The target is a bacterial nitroreductase, an enzyme of a family that reduces nitro compounds. The site in question spans a set of strands and the loops beside them, with helices at its edge.

Target sequence: MLPAVGGGMSYRDFINWFSTTPVGSWIAKTFASKVDPALYKLSGGRFTSTGPLTIPQLTLITTGRKSGKPRVVQLGYTEDGDDVLVIASNFGGTNHPAWSYNLDANPEAKIRLGAAEKDVAATRLTDSEKAILWPKIENTIPQMKSYVKRTDRNIKVYRLKERTS

The starting binder, an 84-residue helical miniprotein: DDDDEKRVKMMQKLQKKVESGKFTIDDIDDLLSLLDDMDDDADELDDDQKKYLKSRKKELKKAKKNNKINMEFVLDIMNFLFRV

Modelled complex:
Amino acid sequence: MLPAVGGGMSYRDFINWFSTTPVGSWIAKTFASKVDPALYKLSGGRFTSTGPLTIPQLTLITTGRKSGKPRVVQLGYTEDGDDVLVIASNFGGTNHPAWSYNLDANPEAKIRLGAAEKDVAATRLTDSEKAILWPKIENTIPQMKSYVKRTDRNIKVYRLKERTS
Amino acid sequence: DDDDEKRVKMMQKLQKKVESGKFTIDDIDDLLSLLDDMDDDADELDDDQKKYLKSRKKELKKAKKNNKINMEFVLDIMNFLFRV
């Protein structure tokens, strides 16, 4: 059933709400699959009906919490000054991603950005810091709007600051 | 570690192909292999994500059989792989 304020609800508000449900997400993606090839081709590979094609990404190397071995993942990120923010959204799922537990256990990590490799130390943002930075995160990774609504999990955000050691 | 590095390199390769407009039907097997690797790590996935994964693998196999790509669909799968 649609939300009660149909006359006051924009098309975008409805689409956003519906696409955050499991069934609605599947339906929206299926419909988009029939329309978006033309949009992609006409835009020269830049845009689809859901926005820009790619987000900025880095490689994160953490120490496995249980194994002690390096674990390597590819993540979206947001810049904040000289620091990098990584978001443990896990596609809006109910489980925290393994790399976030690795950072909780050992905050020393590495990142690769293009050709550069940096040693970093991770700190988890407080809820108030996260609230202040969330608009910037959403600007970089628009999908975060729907992910935060999809789950009751407090999505962890880590600040990665370059170490001088 | 070696398996992590191979996975990341393949993810980077596919992203570069998408960004340059060079992603084609021939890249679907690589994308399927990434989804198969994620299936092996299913402890991180909830039930909705497992259903999503199963559905996406079926769609990719169908796209390959029909020689017909939907790029929004490919991008959505890549965002899922990045756990964004």
């Amino acid at each position: 059933m649609l939300p009660a304020v149909g006359g006051g609800m924009s098309y975008r508000d409805f689409i956003n709400w519906f696409s955050t449900t499991p069934v609605g997400s599947w339906i929206a993606k299926t419909f988009a699959s029939k329309v978006d090839p033309a949009l992609y081709k006409l835009s020269g590979g830049r845009f689809t009906s859901t926005g820009p094609l790619t987000i900025p990404q880095l490689t994160l190397i953490t120490t496995g919490r249980k194994s002690g071995k390096p674990r390597v993942v590819q993540l979206g990120y947001t810049e904040d000054g000289d620091d990098v923010l990584v978001i443990a959204s896990n596609f809006g799922g109910t489980n925290h991603p393994a790399w976030s537990y690795n950072l909780d256990a050992n905050p020393e990590a590495k990142i690769r950005l293009g050709a550069a490799e940096k040693d970093v130390a991770a700190t988890r943002l407080t809820d108030s810091e996260k609230a202040i930075l969330w608009p910037k995160i959403e600007n970089t990774i628009p999908q975060m709007k729907s992910y935060v609504k999809r789950t009751d999990r407090n999505i962890k955000v880590y600040r990665l600051k370059e170490r001088t050691s | 570690d070696d398996d992590d590095e191979k996975r990341v390199k393949m993810m980077q390769k596919l992203q570069k192909k998408v960004e340059s407009g060079k992603f084609t039907i021939d890249d679907i097997d690589d994308l399927l292999s990434l989804l198969d690797d994620m299936d092996d790590d299913a402890d991180e996935l909830d039930d909705d994500q497992k259903k999503y994964l199963k559905s996406r693998k079926k769609e990719l196999k169908k796209a390959k059989k029909n020689n017909k790509i939907n790029m929004e669909f490919v991008l959505d799968i890549m965002n899922f792989l990045f756990r964004v």

The binder's first helix lay along the target strand around Val72 and Gln74, while its middle and its tail met the target loop from Ser89 to Asn95. All structures and all shifts in binding were computed, and none was checked by experiment. Each trial was compared with the baseline, the best design up to that point. Mutated residues always belong to the binder, and the partners they touch belong to the target.

## Trial 1

We began with Asp1→Glu/Asp46→Leu. Asp1 had only grazed Pro70 and Val72, whereas Asp46, in a loop, hydrogen-bonded to Thr94, including its backbone. Predicted binding was far weaker, and the variant could not be placed reliably on the target. Leucine's side chain cannot hydrogen-bond, which makes position 46 the likelier cause.

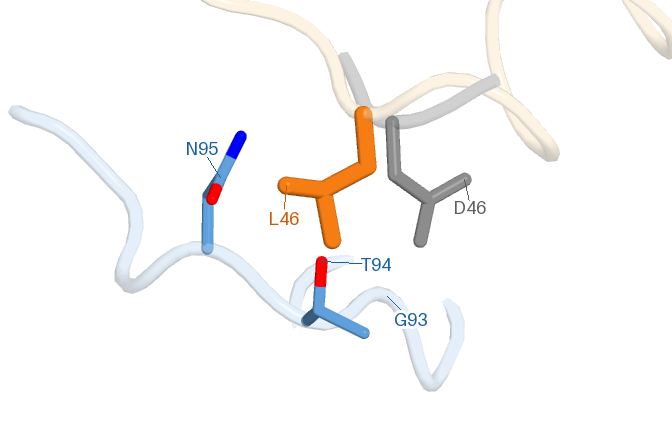
Asp46→Leu near target Gly93, Thr94 and Asn95, with the variant laid onto the earlier pose, the old side chain gray, the new one orange and target residues blue. Only one of the repeated predictions is pictured each time, with dashes for its possible hydrogen bonds; some don't hold up in repeat predictions, and the text doesn't count them.

## Trial 2

Next came Arg83→Lys/Val84→Ile, in the tail. Arg83's backbone bonded to Ser89, Asn90 and Phe91; Val84 lay against Ile55 and Tyr147 and also bonded to Phe91. Predicted affinity hardly moved, so the baseline stood. The binder shifted and both bonds to Phe91 went, but these chemically similar replacements kept most other contacts, perhaps enough to compensate.

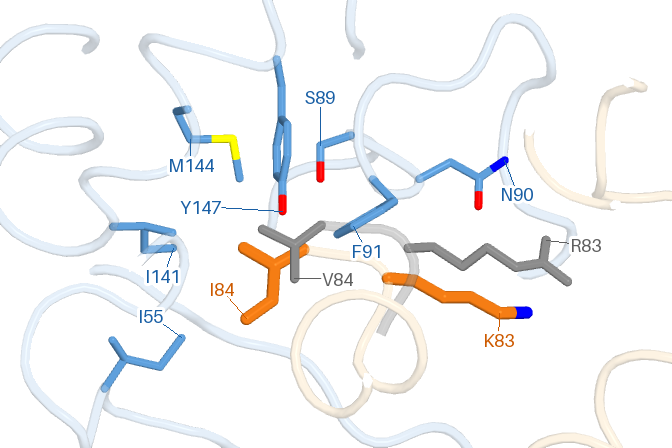
Arg83→Lys/Val84→Ile amid target Ile55, Ser89, Asn90, Phe91 and Tyr147.

## Trial 3

Gln49→Leu/Arg83→Val changed two residues that hydrogen-bonded to the backbone of Asn90. Predicted affinity fell. Leu49 now leaned on Phe91, and Val83 on Ile141, Met144 and Tyr147, but neither bonded to Asn90, and position 83 also lost its bond to Phe91. The new nonpolar contacts apparently did not repay the polar ones.

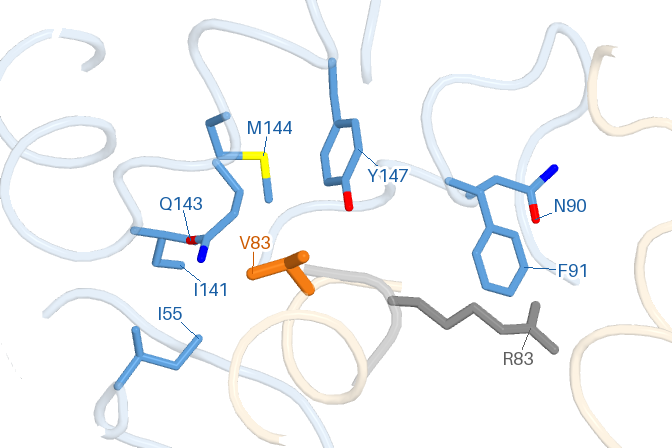
Arg83→Val with target Asn90, Phe91, Ile141, Met144 and Tyr147.

## Trial 4

Gln49→Met/Phe82→Thr replaced that same glutamine and a ring resting on Gln57 and Gln74. The score was essentially unchanged. Met49 touched Phe91, Thr82 touched Ile55 and Gln57, and binder Asp46 gained a salt bridge to Arg150 while losing its bond to Thr94's backbone. Gains and losses may have cancelled.

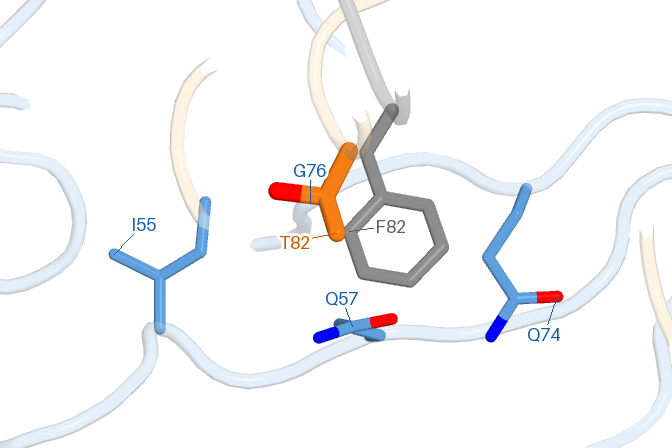
Phe82→Thr beside target Ile55, Gln57, Gln74 and Gly76.

## Trial 5

In Ser55→Val/Asn79→Trp, the serine had no lasting contact, and the asparagine merely brushed Phe91, Gln143 and Tyr147. Predicted binding stayed level. Val55 remained off the interface and Trp79 made only glancing contacts, so the added bulk seemingly found nothing to grip.

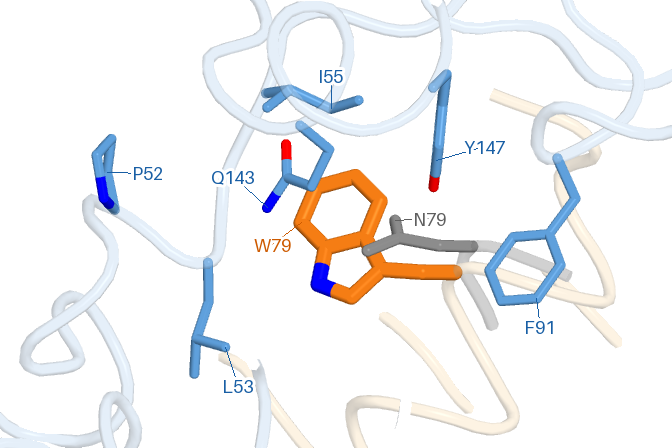
Asn79→Trp near target Pro52, Leu53, Phe91, Gln143 and Tyr147.

## Trial 6

Phe80→Met/Arg83→Ser altered a residue lying against Phe91 and the arginine whose backbone held Ser89, Asn90 and Phe91. This variant was expected to be a much stronger binder, and it became the baseline.

Met80 still touched Phe91, and as the binder shifted, its Met38 joined in. Ser83 preserved the backbone bonds and settled against Tyr147. A small residue and a flexible one may have let the binder seat better around this loop, although the credit cannot be divided between them.

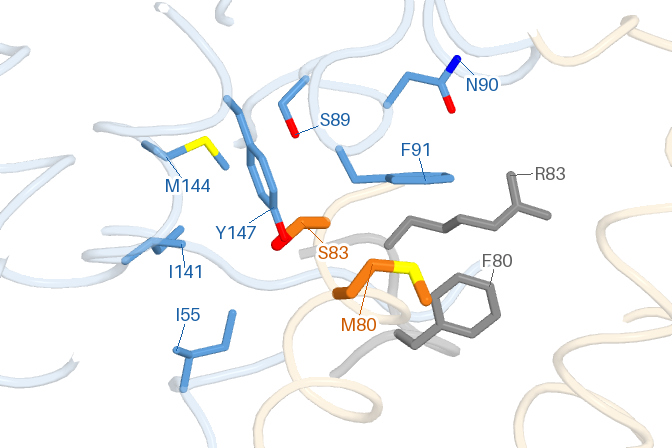
Phe80→Met/Arg83→Ser with target Ser89, Asn90, Phe91 and Tyr147.

## Trial 7

Then came Glu19→Tyr/Gln49→His. Glu19 lay against Leu53 and hydrogen-bonded to Thr50 and Thr54; Gln49 bonded to Asn90 and touched Phe91 and Gly93. Predicted affinity dropped sharply, and no dependable pose emerged. Rigid rings may have fitted poorly where flexible polar side chains had been, but either mutation could have been responsible.

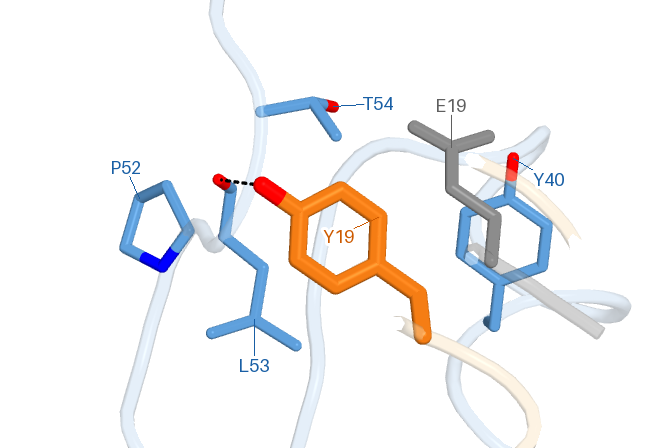
Glu19→Tyr near target Tyr40, Pro52, Leu53 and Thr54.

## Trial 8

Gln49→Phe/Ser83→Gly changed both sides of the binder's hold on Asn90 and Phe91. The variant was far inferior by the score. Phe49 touched Phe91 and Arg150 without bonding to Asn90, and Gly83 lost its backbone bonds. Glycine may have left the tail too floppy, so smallness alone is probably not enough at position 83.

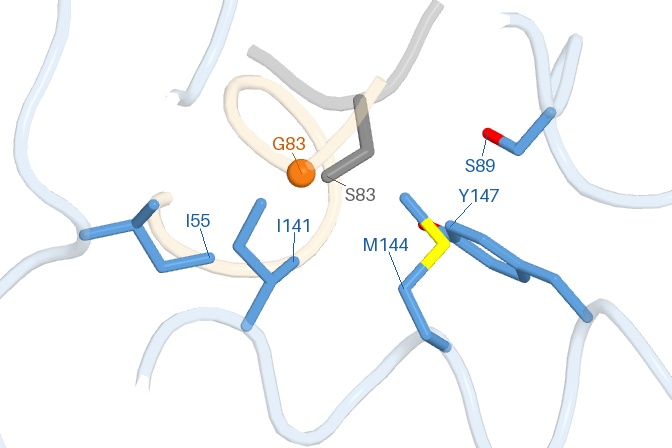
Ser83→Gly among target Ile55, Ser89, Ile141, Met144 and Tyr147.

## Trial 9

Met80→Phe/Val84→Tyr restored the original ring against Phe91 and enlarged the terminal residue, whose backbone now bonded to Trp99. Predicted binding was much weaker. Tyr84 lost that bond and only skimmed the surface, while Phe80 still touched Phe91 but binder Met38 no longer did. Either ring may have crowded the site.

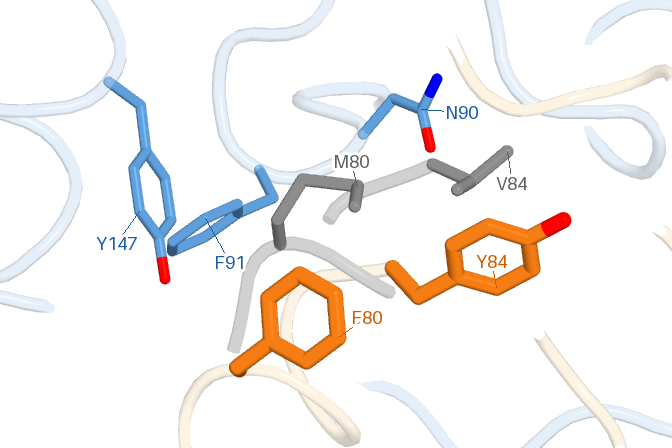
Met80→Phe/Val84→Tyr beside target Asn90, Phe91 and Tyr147.

## Trial 10

In Met11→Gln/Phe82→Ala, both old residues touched Gln74. Phe82 also reached Thr54, Ile55, Gln57 and target Leu75, and its backbone bonded to Gly76. Predicted affinity rose, and this design took over as the baseline.

Gln11 stayed on Gln74, while Ala82 kept Gln57, target Leu75 and the backbone bond. With contacts lost overall, the gain has no obvious explanation. Glutamine may suit its polar neighbour, or alanine may have eased crowding.

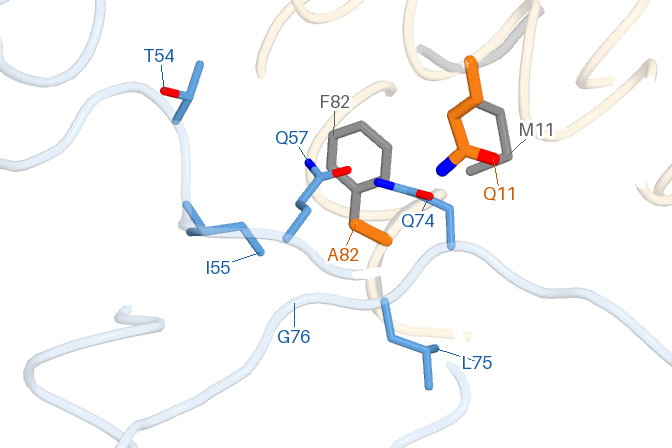
Met11→Gln/Phe82→Ala with target Gln57, Gln74, Leu75 and Gly76.

## Trial 11

Asp48→Glu/Asn79→Phe paired a position off the interface with one that now rested on Ile55 and Gln143. The result was expected to be a weaker binder. Glu48 stayed clear of the target and Phe79 kept the same partners, so the contacts did not account for the decline.

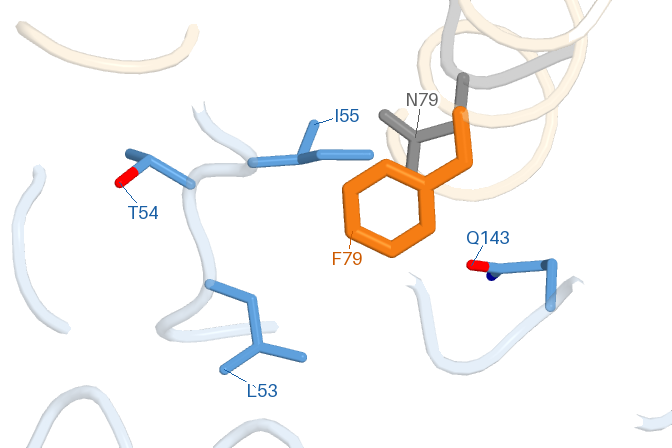
Asn79→Phe near target Leu53, Thr54, Ile55 and Gln143.

## Trial 12

Gly21→Glu/Leu75→Gln replaced a loop glycine whose backbone bonded to Tyr40 and a binder leucine touching Leu53. Predicted binding was about as before. Glu21 lost the bond and Gln75 still reached Leu53, suggesting that neither that bond nor a nonpolar side chain at 75 was essential.

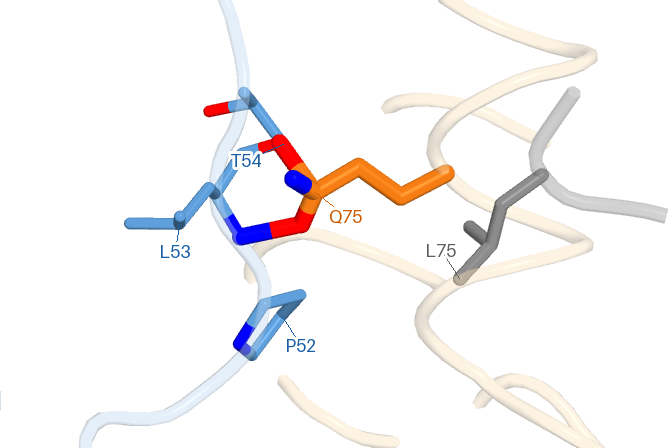
Binder Leu75→Gln beside target Pro52, Leu53 and Thr54.

## Trial 13

Lys17→Trp/Leu81→His involved residues that scarcely met the target, at Tyr40 and Gln74 respectively. Predicted affinity fell steeply, with no trustworthy pose. Such faint contacts could not explain this; the mutations may instead have disturbed the packing of the binder's own helices.

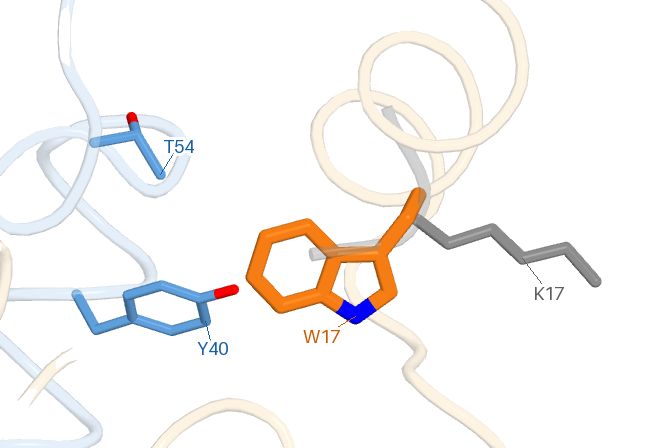
Lys17→Trp near target Tyr40 and Thr54, with the variant laid onto the earlier pose.

## Trial 14

Glu19→Tyr/Gln49→Met revisited the glutamate on Thr54 and the glutamine bonded to Asn90. By the score, the variant was greatly inferior. Tyr19 kept Thr54 and gained a hydrogen bond to Gln57, while Met49 kept its neighbours but lost its bond. Tyr19 had now appeared in two large setbacks, and Met49 had been tolerated in trial 4, which cast suspicion on the tyrosine without isolating it.

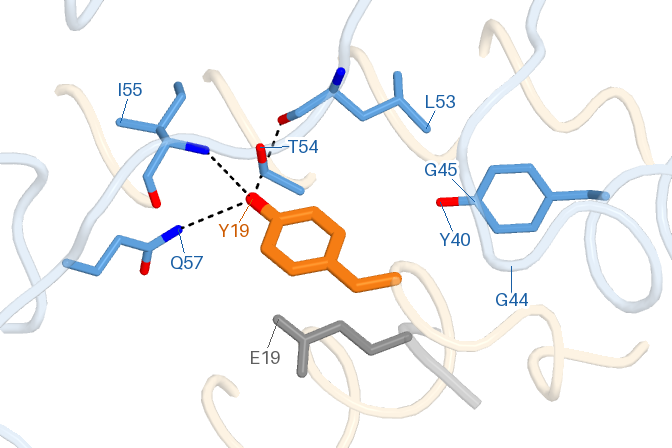
Glu19→Tyr with target Tyr40, Leu53, Thr54 and Gln57.

## Trial 15

Glu5→Val/Glu44→Lys removed two negative charges. Glu5 touched Val72 and formed a salt bridge with Arg112, while Glu44's backbone bonded to Asn95. Predicted affinity held steady. Val5 lost the bridge, which was perhaps too exposed to matter much, and Lys44 kept the bond, which needed no particular side chain.

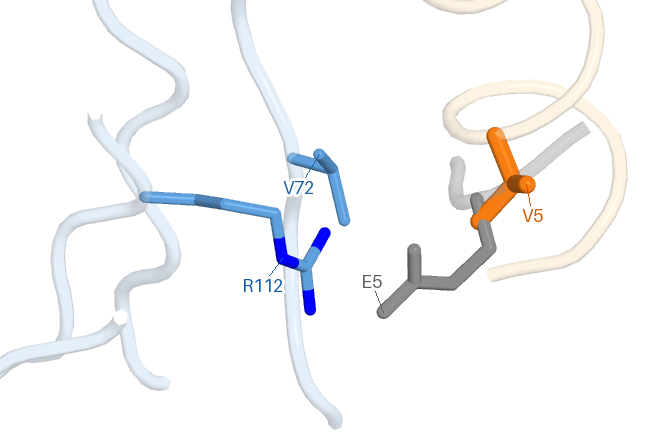
Glu5→Val beside target Val72 and Arg112.

## Trial 16

Ser20→Val/Gly21→Gln changed a serine with no stable contact and the glycine bonded to Tyr40. Predicted binding was neither stronger nor weaker, and the baseline stayed. Neither new residue engaged the target, again suggesting that the glycine's bond was dispensable.

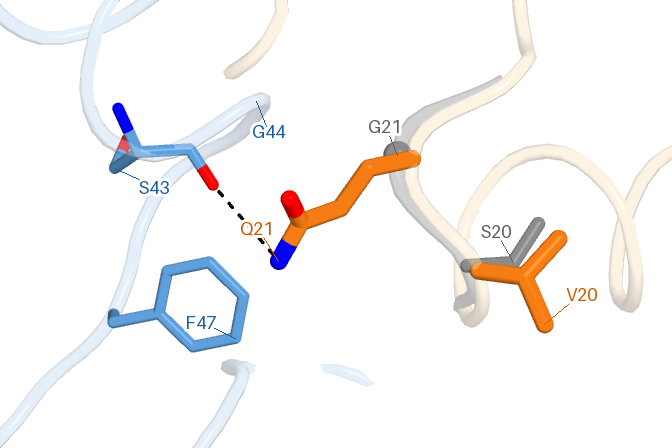
Ser20→Val/Gly21→Gln near target Ser43, Gly44 and Phe47, with the old binder laid onto the new pose.

## What the target wants

The best design came from trial 10 and carried Met11→Gln/Phe80→Met/Phe82→Ala/Arg83→Ser. Its interface was modelled with confidence, and its predicted binding was far stronger than the start's.

Final sequence: DDDDEKRVKMQQKLQKKVESGKFTIDDIDDLLSLLDDMDDDADELDDDQKKYLKSRKKELKKAKKNNKINMEFVLDIMNMLASV

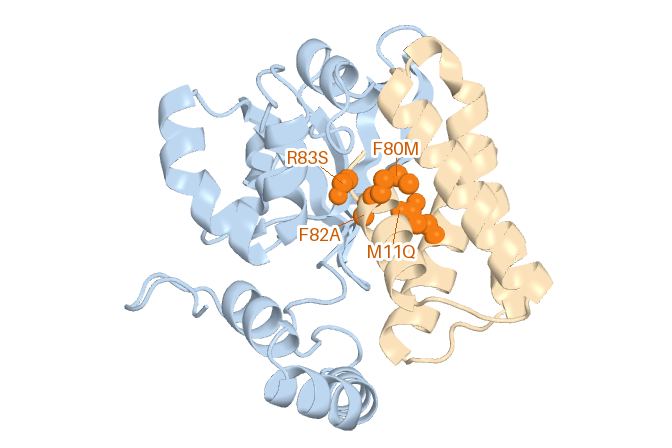
The final complex, with the target pale blue, the binder pale orange and the mutated side chains as orange spheres.

The predictions favored a compact tail that offered its backbone to the target: alanine at binder position 82 against Gly76, serine at 83 against Ser89, Asn90 and Phe91, and valine at 84 near Trp99. They favored surrounding target Phe91 with binder Met38, Tyr52 and a flexible Met80, and keeping the hydrogen bonds from binder Gln49 to Asn90 and from Asp46 to Thr94.

The first helix supplied the other anchor, with Val8 on the target strand, Asp4 paired with Arg71, and glutamines at 11, 12 and 15 facing target Gln74, Thr59 and Gln57. Binder positions 5, 20, 21, 44 and 75 appeared tolerant.

The predictions generally disfavored added rings, notably at binder positions 17, 19, 49, 81 and 84, as well as leucine at 46 and glycine or valine at 83. Because mutations always came in pairs, these were tendencies rather than verdicts on single residues. Overall, the models preferred modest side chains that preserved hydrogen bonds to the target's backbone over bulky ones that reached for more surface.